Student: The target is Mediator of RNA polymerase II transcription subunit 31, from Pezizales.

Target sequence: MAAQPQLLPQPTRTRLEIELEFVQCLANPFYLNYLAHTKVLDDERFIRYIEYLEYFRQPEYAKLLTYPVYSLRALTLLKQPRFRMDIANPGLAQEMVQQMVTSFLPAPRTPPPAKENGTAIANGAASVANSTST

Starting minibinder sequence: DPLSEEEIDEMVREIYRKHKPVTEFAKRLRKIMKIVKKAFGLTEREAQFLHIIVAHVEIRKILKEDQ

Predicted starting complex, target first:
């Protein structure tokens, strides 16, 4: 432990508490849409702040997240300029929420498609919904 | 260019001041969801679903104040 380089900052407890709540809010796609609408995502300081928040990927900090998959995904997505432009579109936010909702559903609720010839041509929505297996 | 320590403190203060209604809601909701999950015997999936629904309703109320 002592021999590892310190690339990420070490926040104070008060700063940690504020940032923890903020990172968890970022998991909400409608909040991300709001940040885009209010130009927060256009601020270069905000993007560098998102890079600083990567310290939540360390196990000691990730364990504090109620839903770490979604919060950490948000940090990755917000670093991408294409995502910051696209999330201004509420349709993307709605699709992300649908993906999260789908992850709560039990194993397949659709009729068994056992004999179906790979319905892979149904593009769009299926690719967004596929992230439930982790 | 990484943020300086002073710039990080400024961002934390800005989040605290500007986003406090959202971040305070999220903190309170997380505590409430732990209680609700235990009290109603919810699975992780059920608690997560309810958590997201409640967050959406309240976030819309907070965001309307900014308009």
């Amino acid at each position: 432990m002592a021999a590892q380089p310190q690339l990420l900052p070490q926040p104070t407890r008060t700063r940690l508490e504020i940032e923890l709540e903020f990172v968890q809010c970022l998991a909400n796609p409608f909040y991300l849409n709001y940040l885009a609408h209010t130009k927060v995502l256009d601020d270069e300081r905000f993007i560098r702040y998102i890079e600083y928040l990567e310290y939540f990927r360390q196990p000691e900090y990730a364990k504090l997240l109620t839903y770490p998959v979604y919060s950490l995904r948000a940090l990755t997505l917000l670093k991408q300029p294409r995502f910051r432009m696209d999330i201004a579109n509420p349709g993307l936010a709605q699709e992300m929420v649908q993906q999260m909702v789908t992850s709560f559903l039990p194993a397949p609720r659709t009729p068994p498609p056992a004999k179906e010839n790979g319905t892979a041509i149904a593009n769009g929505a299926a690719s967004v919904a596929n992230s439930t297996s982790t | 260019d990484p943020l300086s320590e002073e710039e990080i403190d400024e961002m934390v203060r800005e989040i605290y001041r500007k986003h406090k209604p959202v971040t305070e809601f999220a903190k309170r909701l997380r505590k409430i969801m732990k209680i609700v999950k235990k009290a109603f015997g919810l699975t992780e999936r059920e608690a997560q679903f309810l958590h997201i629904i409640v967050a959406h309703v309240e976030i819309r109320k907070i965001l309307k104040e900014d308009q």

Tutor: All structures and effects on binding here are computed predictions, not measurements.

Student: Does the binder's Val22 to Lys mutant bind less well than the starting design?

Tutor: Yes, less well, by prediction. Val22, in helix 1, rests against target Cys25 and Tyr31, where a charge is probably unwelcome. The mutant has no reliably modelled pose, and valine stays.

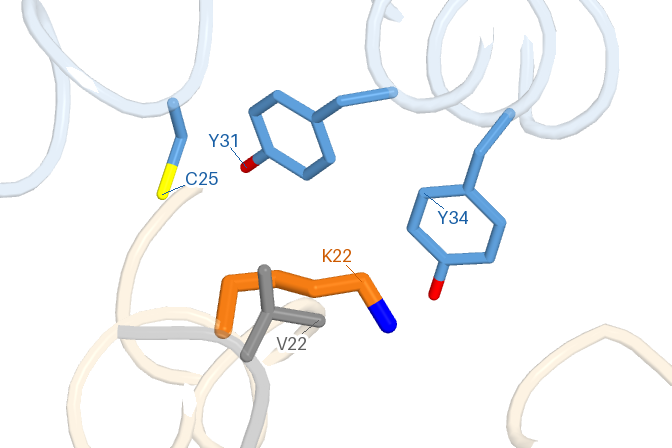
Val22 to Lys, with the old side chain gray, the new one orange, and target Cys25, Tyr31 and Tyr34 blue. Each close-up shows one of several predicted models, with close polar atoms joined by dashes; the text goes by what most predictions agree on, which may be fewer bonds.

Student: What do Ile8 to Lys, Arg45 to Gln and Leu63 to Phe do to affinity?

Tutor: Nothing meaningful; predicted affinity holds steady, so none is kept. Lys8 puts a like charge near target Arg15, and Gln45 loses a hydrogen bond to the target's Leu105 backbone. Phe63 adds contact with target His37, possibly compensating.

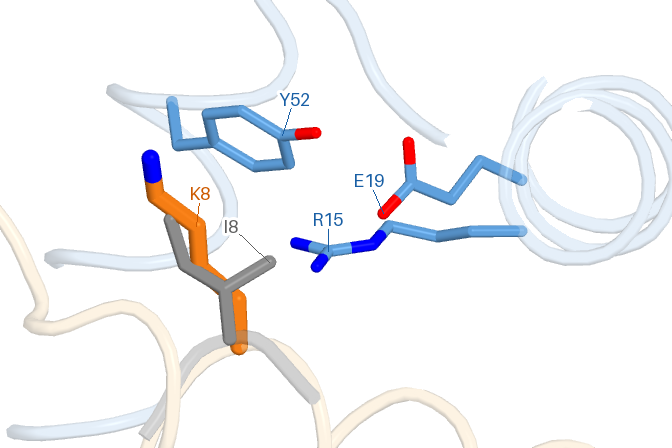
Ile8 to Lys, with target Arg15, Glu19 and Tyr52.

Student: Should Asp1 to Met, Ala26 to Gln and His56 to Leu make binding worse?

Tutor: No, this mutant is expected to bind far better, and becomes the best design so far. Gln26 hydrogen-bonds to target Glu21, which alanine only grazes. Leu56, in helix 2, meets target Asn28, Phe30 and Val97 as histidine does, but may suit that largely nonpolar patch better. Met1 remains peripheral. No single replacement can take the credit.

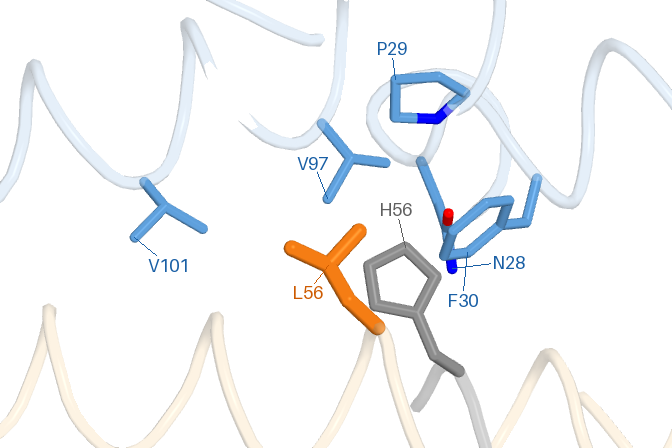
His56 to Leu, with target Asn28, Phe30 and Val97.

Student: Rank Ile52 to Leu against the best design so far: which binds more strongly?

Tutor: Neither; they look equivalent in the predictions. Both isomers lie against target Tyr67, Met100 and Phe104, suggesting that either shape fits this hydrophobic patch. Isoleucine stays.

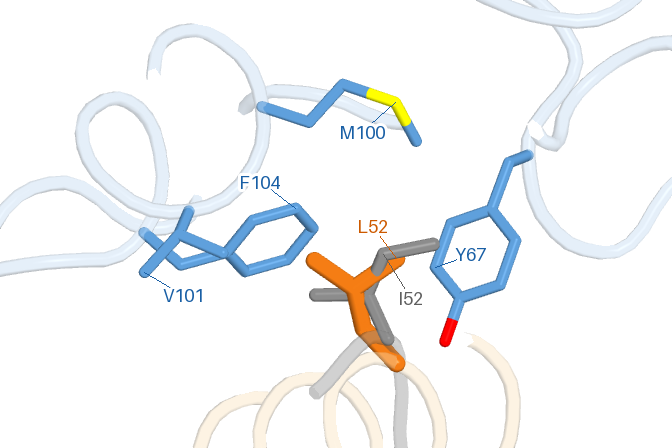
Ile52 to Leu, with target Tyr67, Met100 and Phe104.

Student: Is binding better after Val22 to Ile, Gln26 to Phe and Arg45 to Trp, or not?

Tutor: It's predicted to be far worse, with no dependable pose. Phenylalanine cannot reproduce Gln26's hydrogen bonds to target Glu21, and tryptophan may forfeit Arg45's to the target backbone at Ser103 and Leu105, but the cause is uncertain.

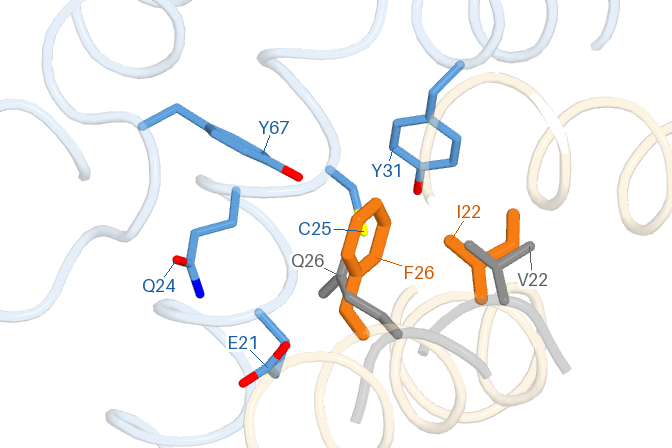
Gln26 to Phe and Val22 to Ile, with target Glu21, Cys25 and Tyr31.

Student: Do Ile8 to Tyr, Phe49 to His and His51 to Met impair binding?

Tutor: Yes, computed binding is badly impaired. Ile8 normally touches target Arg15 and Tyr52, Phe49 covers target Phe104 and Leu105, and His51 hydrogen-bonds to target Tyr67. The mutant cannot be placed confidently, so which change matters is unclear.

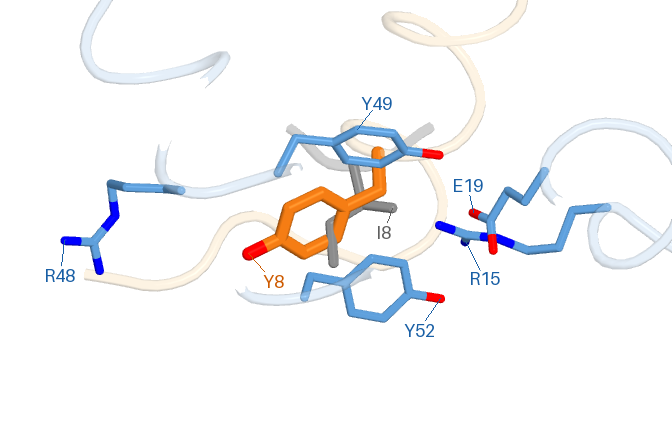
Ile8 to Tyr, with target Arg15, Tyr49 and Tyr52.

Student: Does the Gln26 to Met mutant bind less well than the best design so far?

Tutor: Yes, less well, as modelled. Methionine leans on target Cys25 but gives up the hydrogen bonds to target Glu21, suggesting that a polar amide suits this spot better.

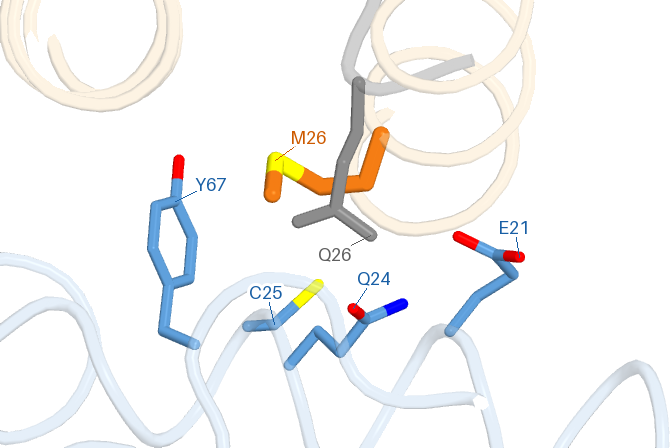
Gln26 to Met, with target Glu21, Gln24 and Cys25.

Student: What does Gln67 to Tyr do to affinity?

Tutor: It lowers predicted affinity. The binder's terminal residue goes from brushing target Tyr34 to lying against both it and His37. That added contact doesn't explain the loss.

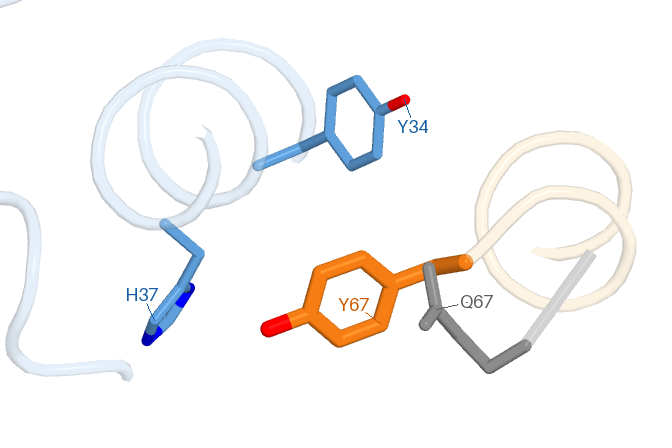
Gln67 to Tyr, with target Tyr34 and His37.

Student: Should the Asp66 to Met mutant bind worse?

Tutor: No, it is expected to bind far better, and is carried forward. Aspartate, at the end of helix 2, has no lasting target contact, whereas methionine settles against target Tyr34. Its flexible, nonpolar side chain plausibly helps by covering the aromatic ring.

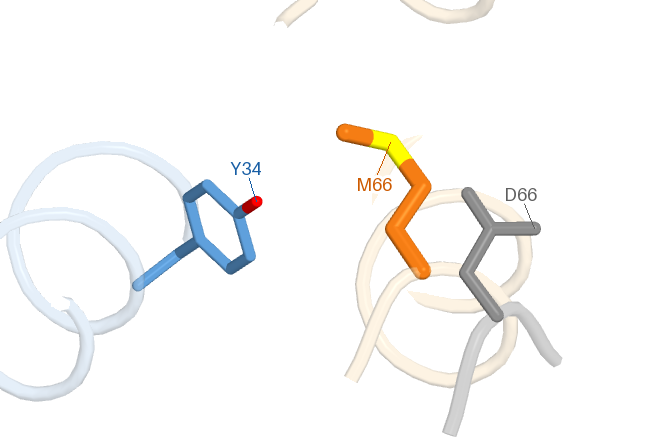
Asp66 to Met, with target Tyr34.

Student: Which binds more strongly, that design or its mutant with Lys27 to Asp, Gln48 to Glu and Leu63 to Val?

Tutor: The best design so far, by a wide predicted margin. Asp27 brings negative charge beside target Glu21, and Gln26 loses its hydrogen bonds there. The shorter Val63 keeps target Tyr34 but loses Phe30 and Tyr31. Either change could outweigh Glu48's added contact with target Tyr67.

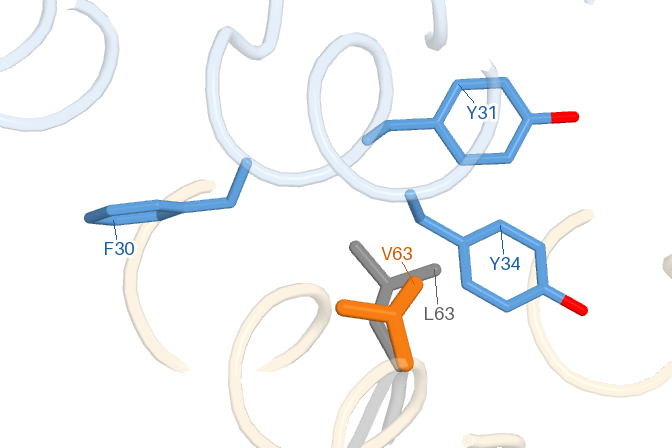
Leu63 to Val, with target Phe30, Tyr31 and Tyr34.

Student: Is binding better after Lys27 to Glu, Ile52 to Leu and Lys61 to Glu?

Tutor: No, it's computed to be much worse. Leu52 keeps its hydrophobic neighbors and is neutral alone in an earlier design, while binder position 61 makes no stable contact. Suspicion therefore falls on Glu27, an acid against target Glu21, though it isn't tested alone.

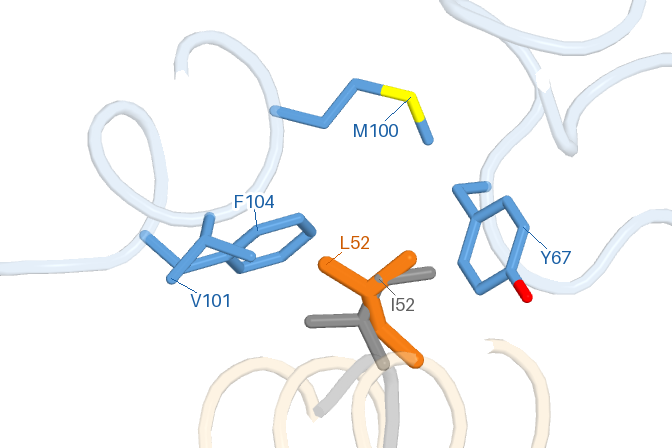
Ile52 to Leu, with target Tyr67, Met100 and Phe104.

Student: Does Thr23 to Leu impair binding?

Tutor: No, it improves predicted binding, and joins the best design so far. This helix 1 leucine keeps contact with target Glu21 and also reaches Phe22, probably burying more nonpolar surface. Binder Gln26 trades its hydrogen bonds for packing against Glu21, so those bonds appear dispensable here.

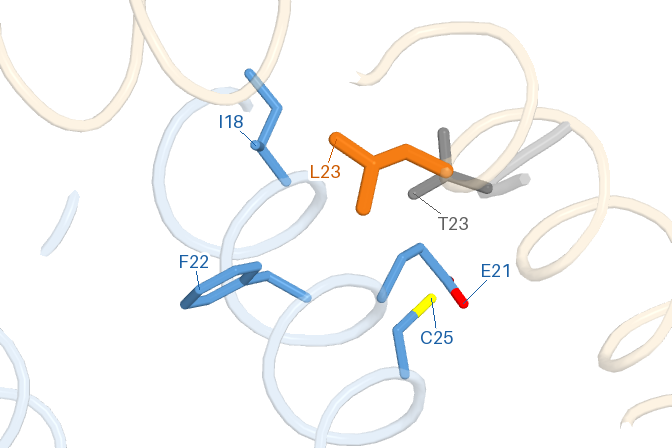
Thr23 to Leu, with target Ile18, Glu21 and Phe22.

Student: Does the His19 to Val mutant bind less well?

Tutor: Yes, far less well in the predictions. His19, in helix 1, hydrogen-bonds to target Tyr31 and touches Tyr34. Valine merely touches Tyr31, and binder Val22 and Leu23 lose their aromatic contacts. Both histidine's reach and its polarity seem useful.

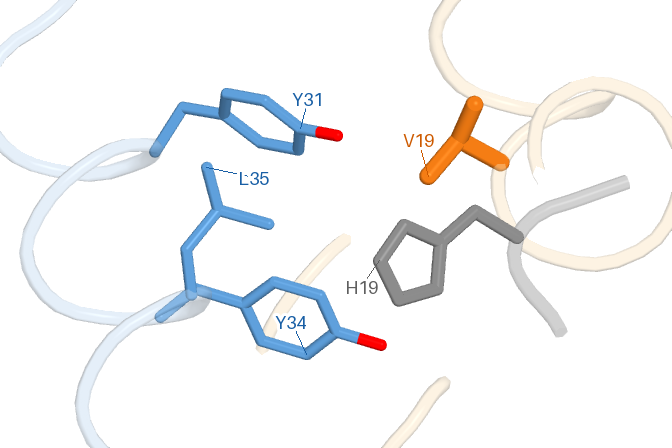
His19 to Val, with target Tyr31, Tyr34 and Leu35.

Student: What do Phe49 to Lys, Ile59 to Leu and Leu63 to Asn do to affinity?

Tutor: They lower modelled affinity sharply. Lys49 loses target Val101 and Leu105, while Asn63 exchanges packing against target Phe30 and Tyr31 for a hydrogen bond to Phe30's backbone. Leu59 gains contact with target Asn28, but the lost hydrophobic coverage probably matters more.

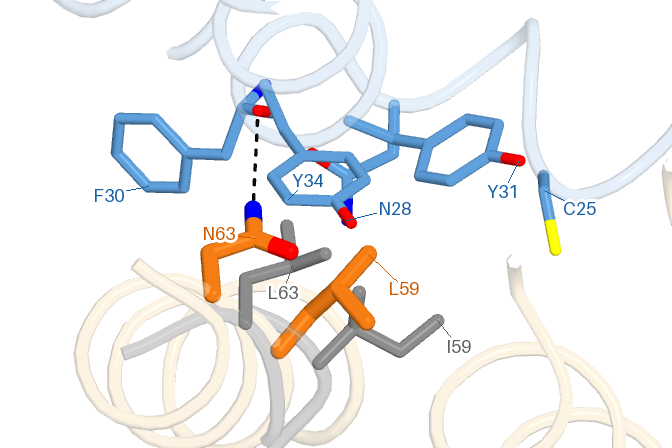
Leu63 to Asn and Ile59 to Leu, with target Asn28, Phe30, Tyr31 and Tyr34.

Student: Should the Lys27 to Asn mutant bind worse?

Tutor: No, it is expected to bind about the same, so lysine stays. Asparagine still contacts target Glu21 and hydrogen-bonds to it, suggesting that positive charge is optional here.

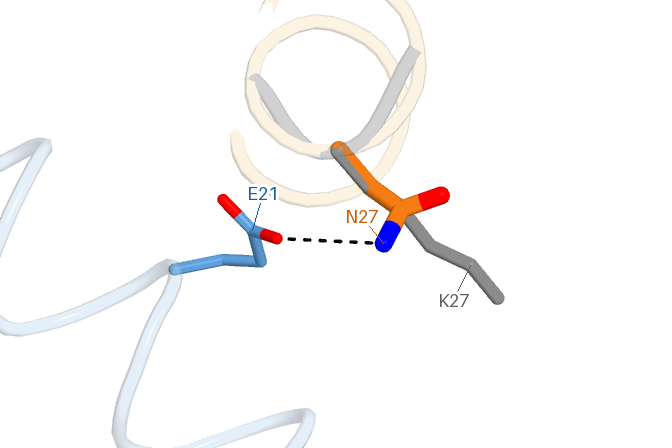
Lys27 to Asn, with target Glu21.

Student: Rank Lys27 to Asn, Phe49 to Leu and Ala55 to Pro, together, against the best design so far.

Tutor: The best design so far is predicted to bind much more strongly. Asn27 is tolerated alone, which points to the others. Leu49 keeps target Phe104 but loses Val101 and Leu105. Pro55 gains a backbone hydrogen bond to target Asn28, yet proline lacks an amide hydrogen and may distort helix 2.

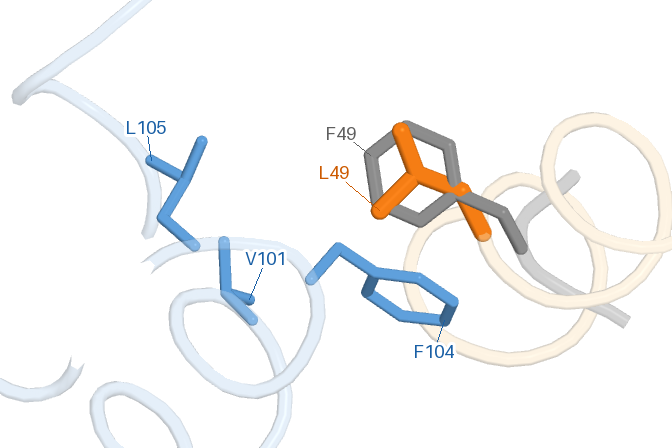
Phe49 to Leu, with target Val101, Phe104 and Leu105.

Student: Is binding better after Leu56 to Ile, or not?

Tutor: Not better; the prediction is unchanged. Either side chain covers target Phe30 and Val97, so nonpolar character may count more than branching. Leucine stays.

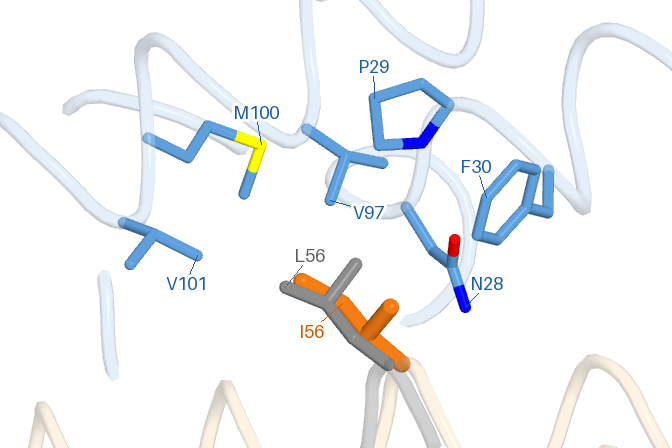
Leu56 to Ile, with target Phe30 and Val97.

Student: Do Asp9 to Glu, Arg60 to Ala and Leu63 to Phe impair binding?

Tutor: Yes, modelled binding is severely impaired. Glu9 loses aspartate's salt bridge to target Arg15 despite keeping the charge, and Ala60 no longer reaches target Phe30. Phe63 retains leucine's aromatic partners, so the other replacements are likelier causes.

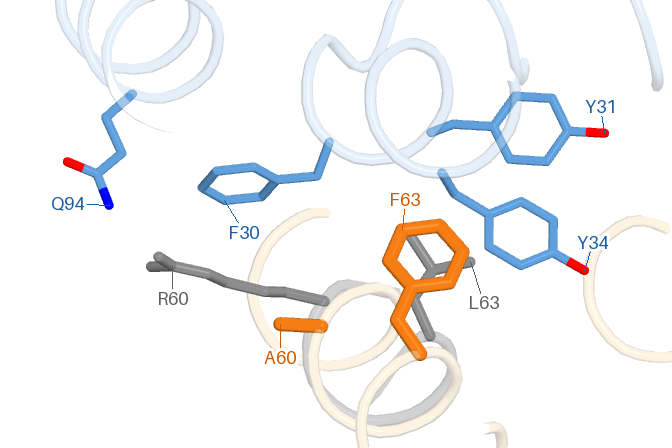
Leu63 to Phe and Arg60 to Ala, with target Phe30, Tyr31 and Tyr34.

Student: Does the mutant with Val12 to Ala, Leu56 to Ile and Leu63 to Ile bind less well?

Tutor: No, about as well by prediction, and it isn't adopted. Ala12 loses target Ile18, Glu19 and Tyr49, Ile63 loses target Phe30, and Ile56 keeps its partners. The contacts don't explain why those losses are tolerated.

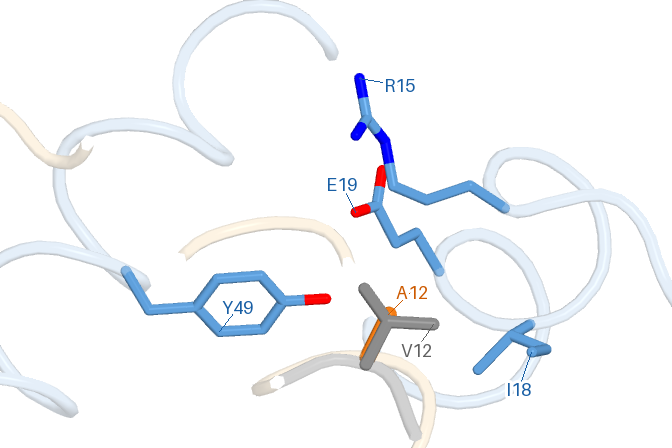
Val12 to Ala, with target Arg15, Ile18, Glu19 and Tyr49.

Student: Which design ranks best overall?

Tutor: The one carrying Asp1 to Met, Thr23 to Leu, Ala26 to Gln, His56 to Leu and Asp66 to Met. It has a confidently modelled interface and is predicted to bind far better than the start.

Its sequence: MPLSEEEIDEMVREIYRKHKPVLEFQKRLRKIMKIVKKAFGLTEREAQFLHIIVALVEIRKILKEMQ

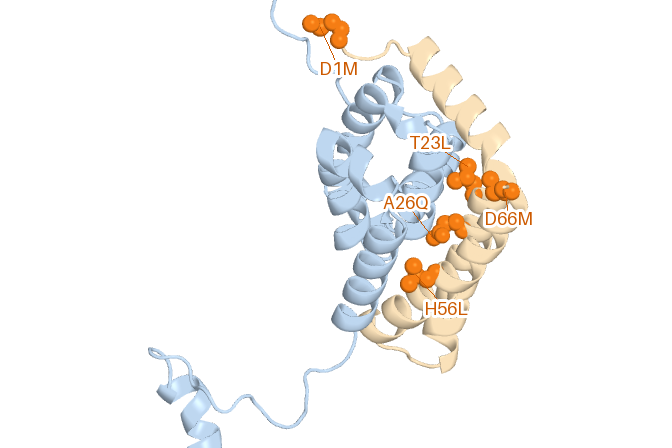
The final complex, with the target pale blue, the binder pale orange and side chains that differ from the start as orange spheres.

Student: What does this target want from a binder?

Tutor: The predictions favor nonpolar side chains against its aromatic residues. The clearest cases are Leu23 against target Phe22 and Met66 against target Tyr34. Along helix 2, they also favor Phe49 over target Val101, Phe104 and Leu105, and leucine or isoleucine at binder positions 52, 56 and 63, though the evidence for 49 and 63 comes from combined replacements.

On helix 1, they favor His19 hydrogen-bonding to target Tyr31, with a nonpolar Val22 alongside. Near target Glu21, they prefer Gln26 and accept lysine or asparagine at 27. Asp9's salt bridge to target Arg15 is probably worth preserving.

They argue against lysine at binder position 22, valine at 19, methionine at 26 and tyrosine at 67. Less directly, they warn against acids at 27, proline within helix 2, and smaller or more polar side chains at 49 and 63.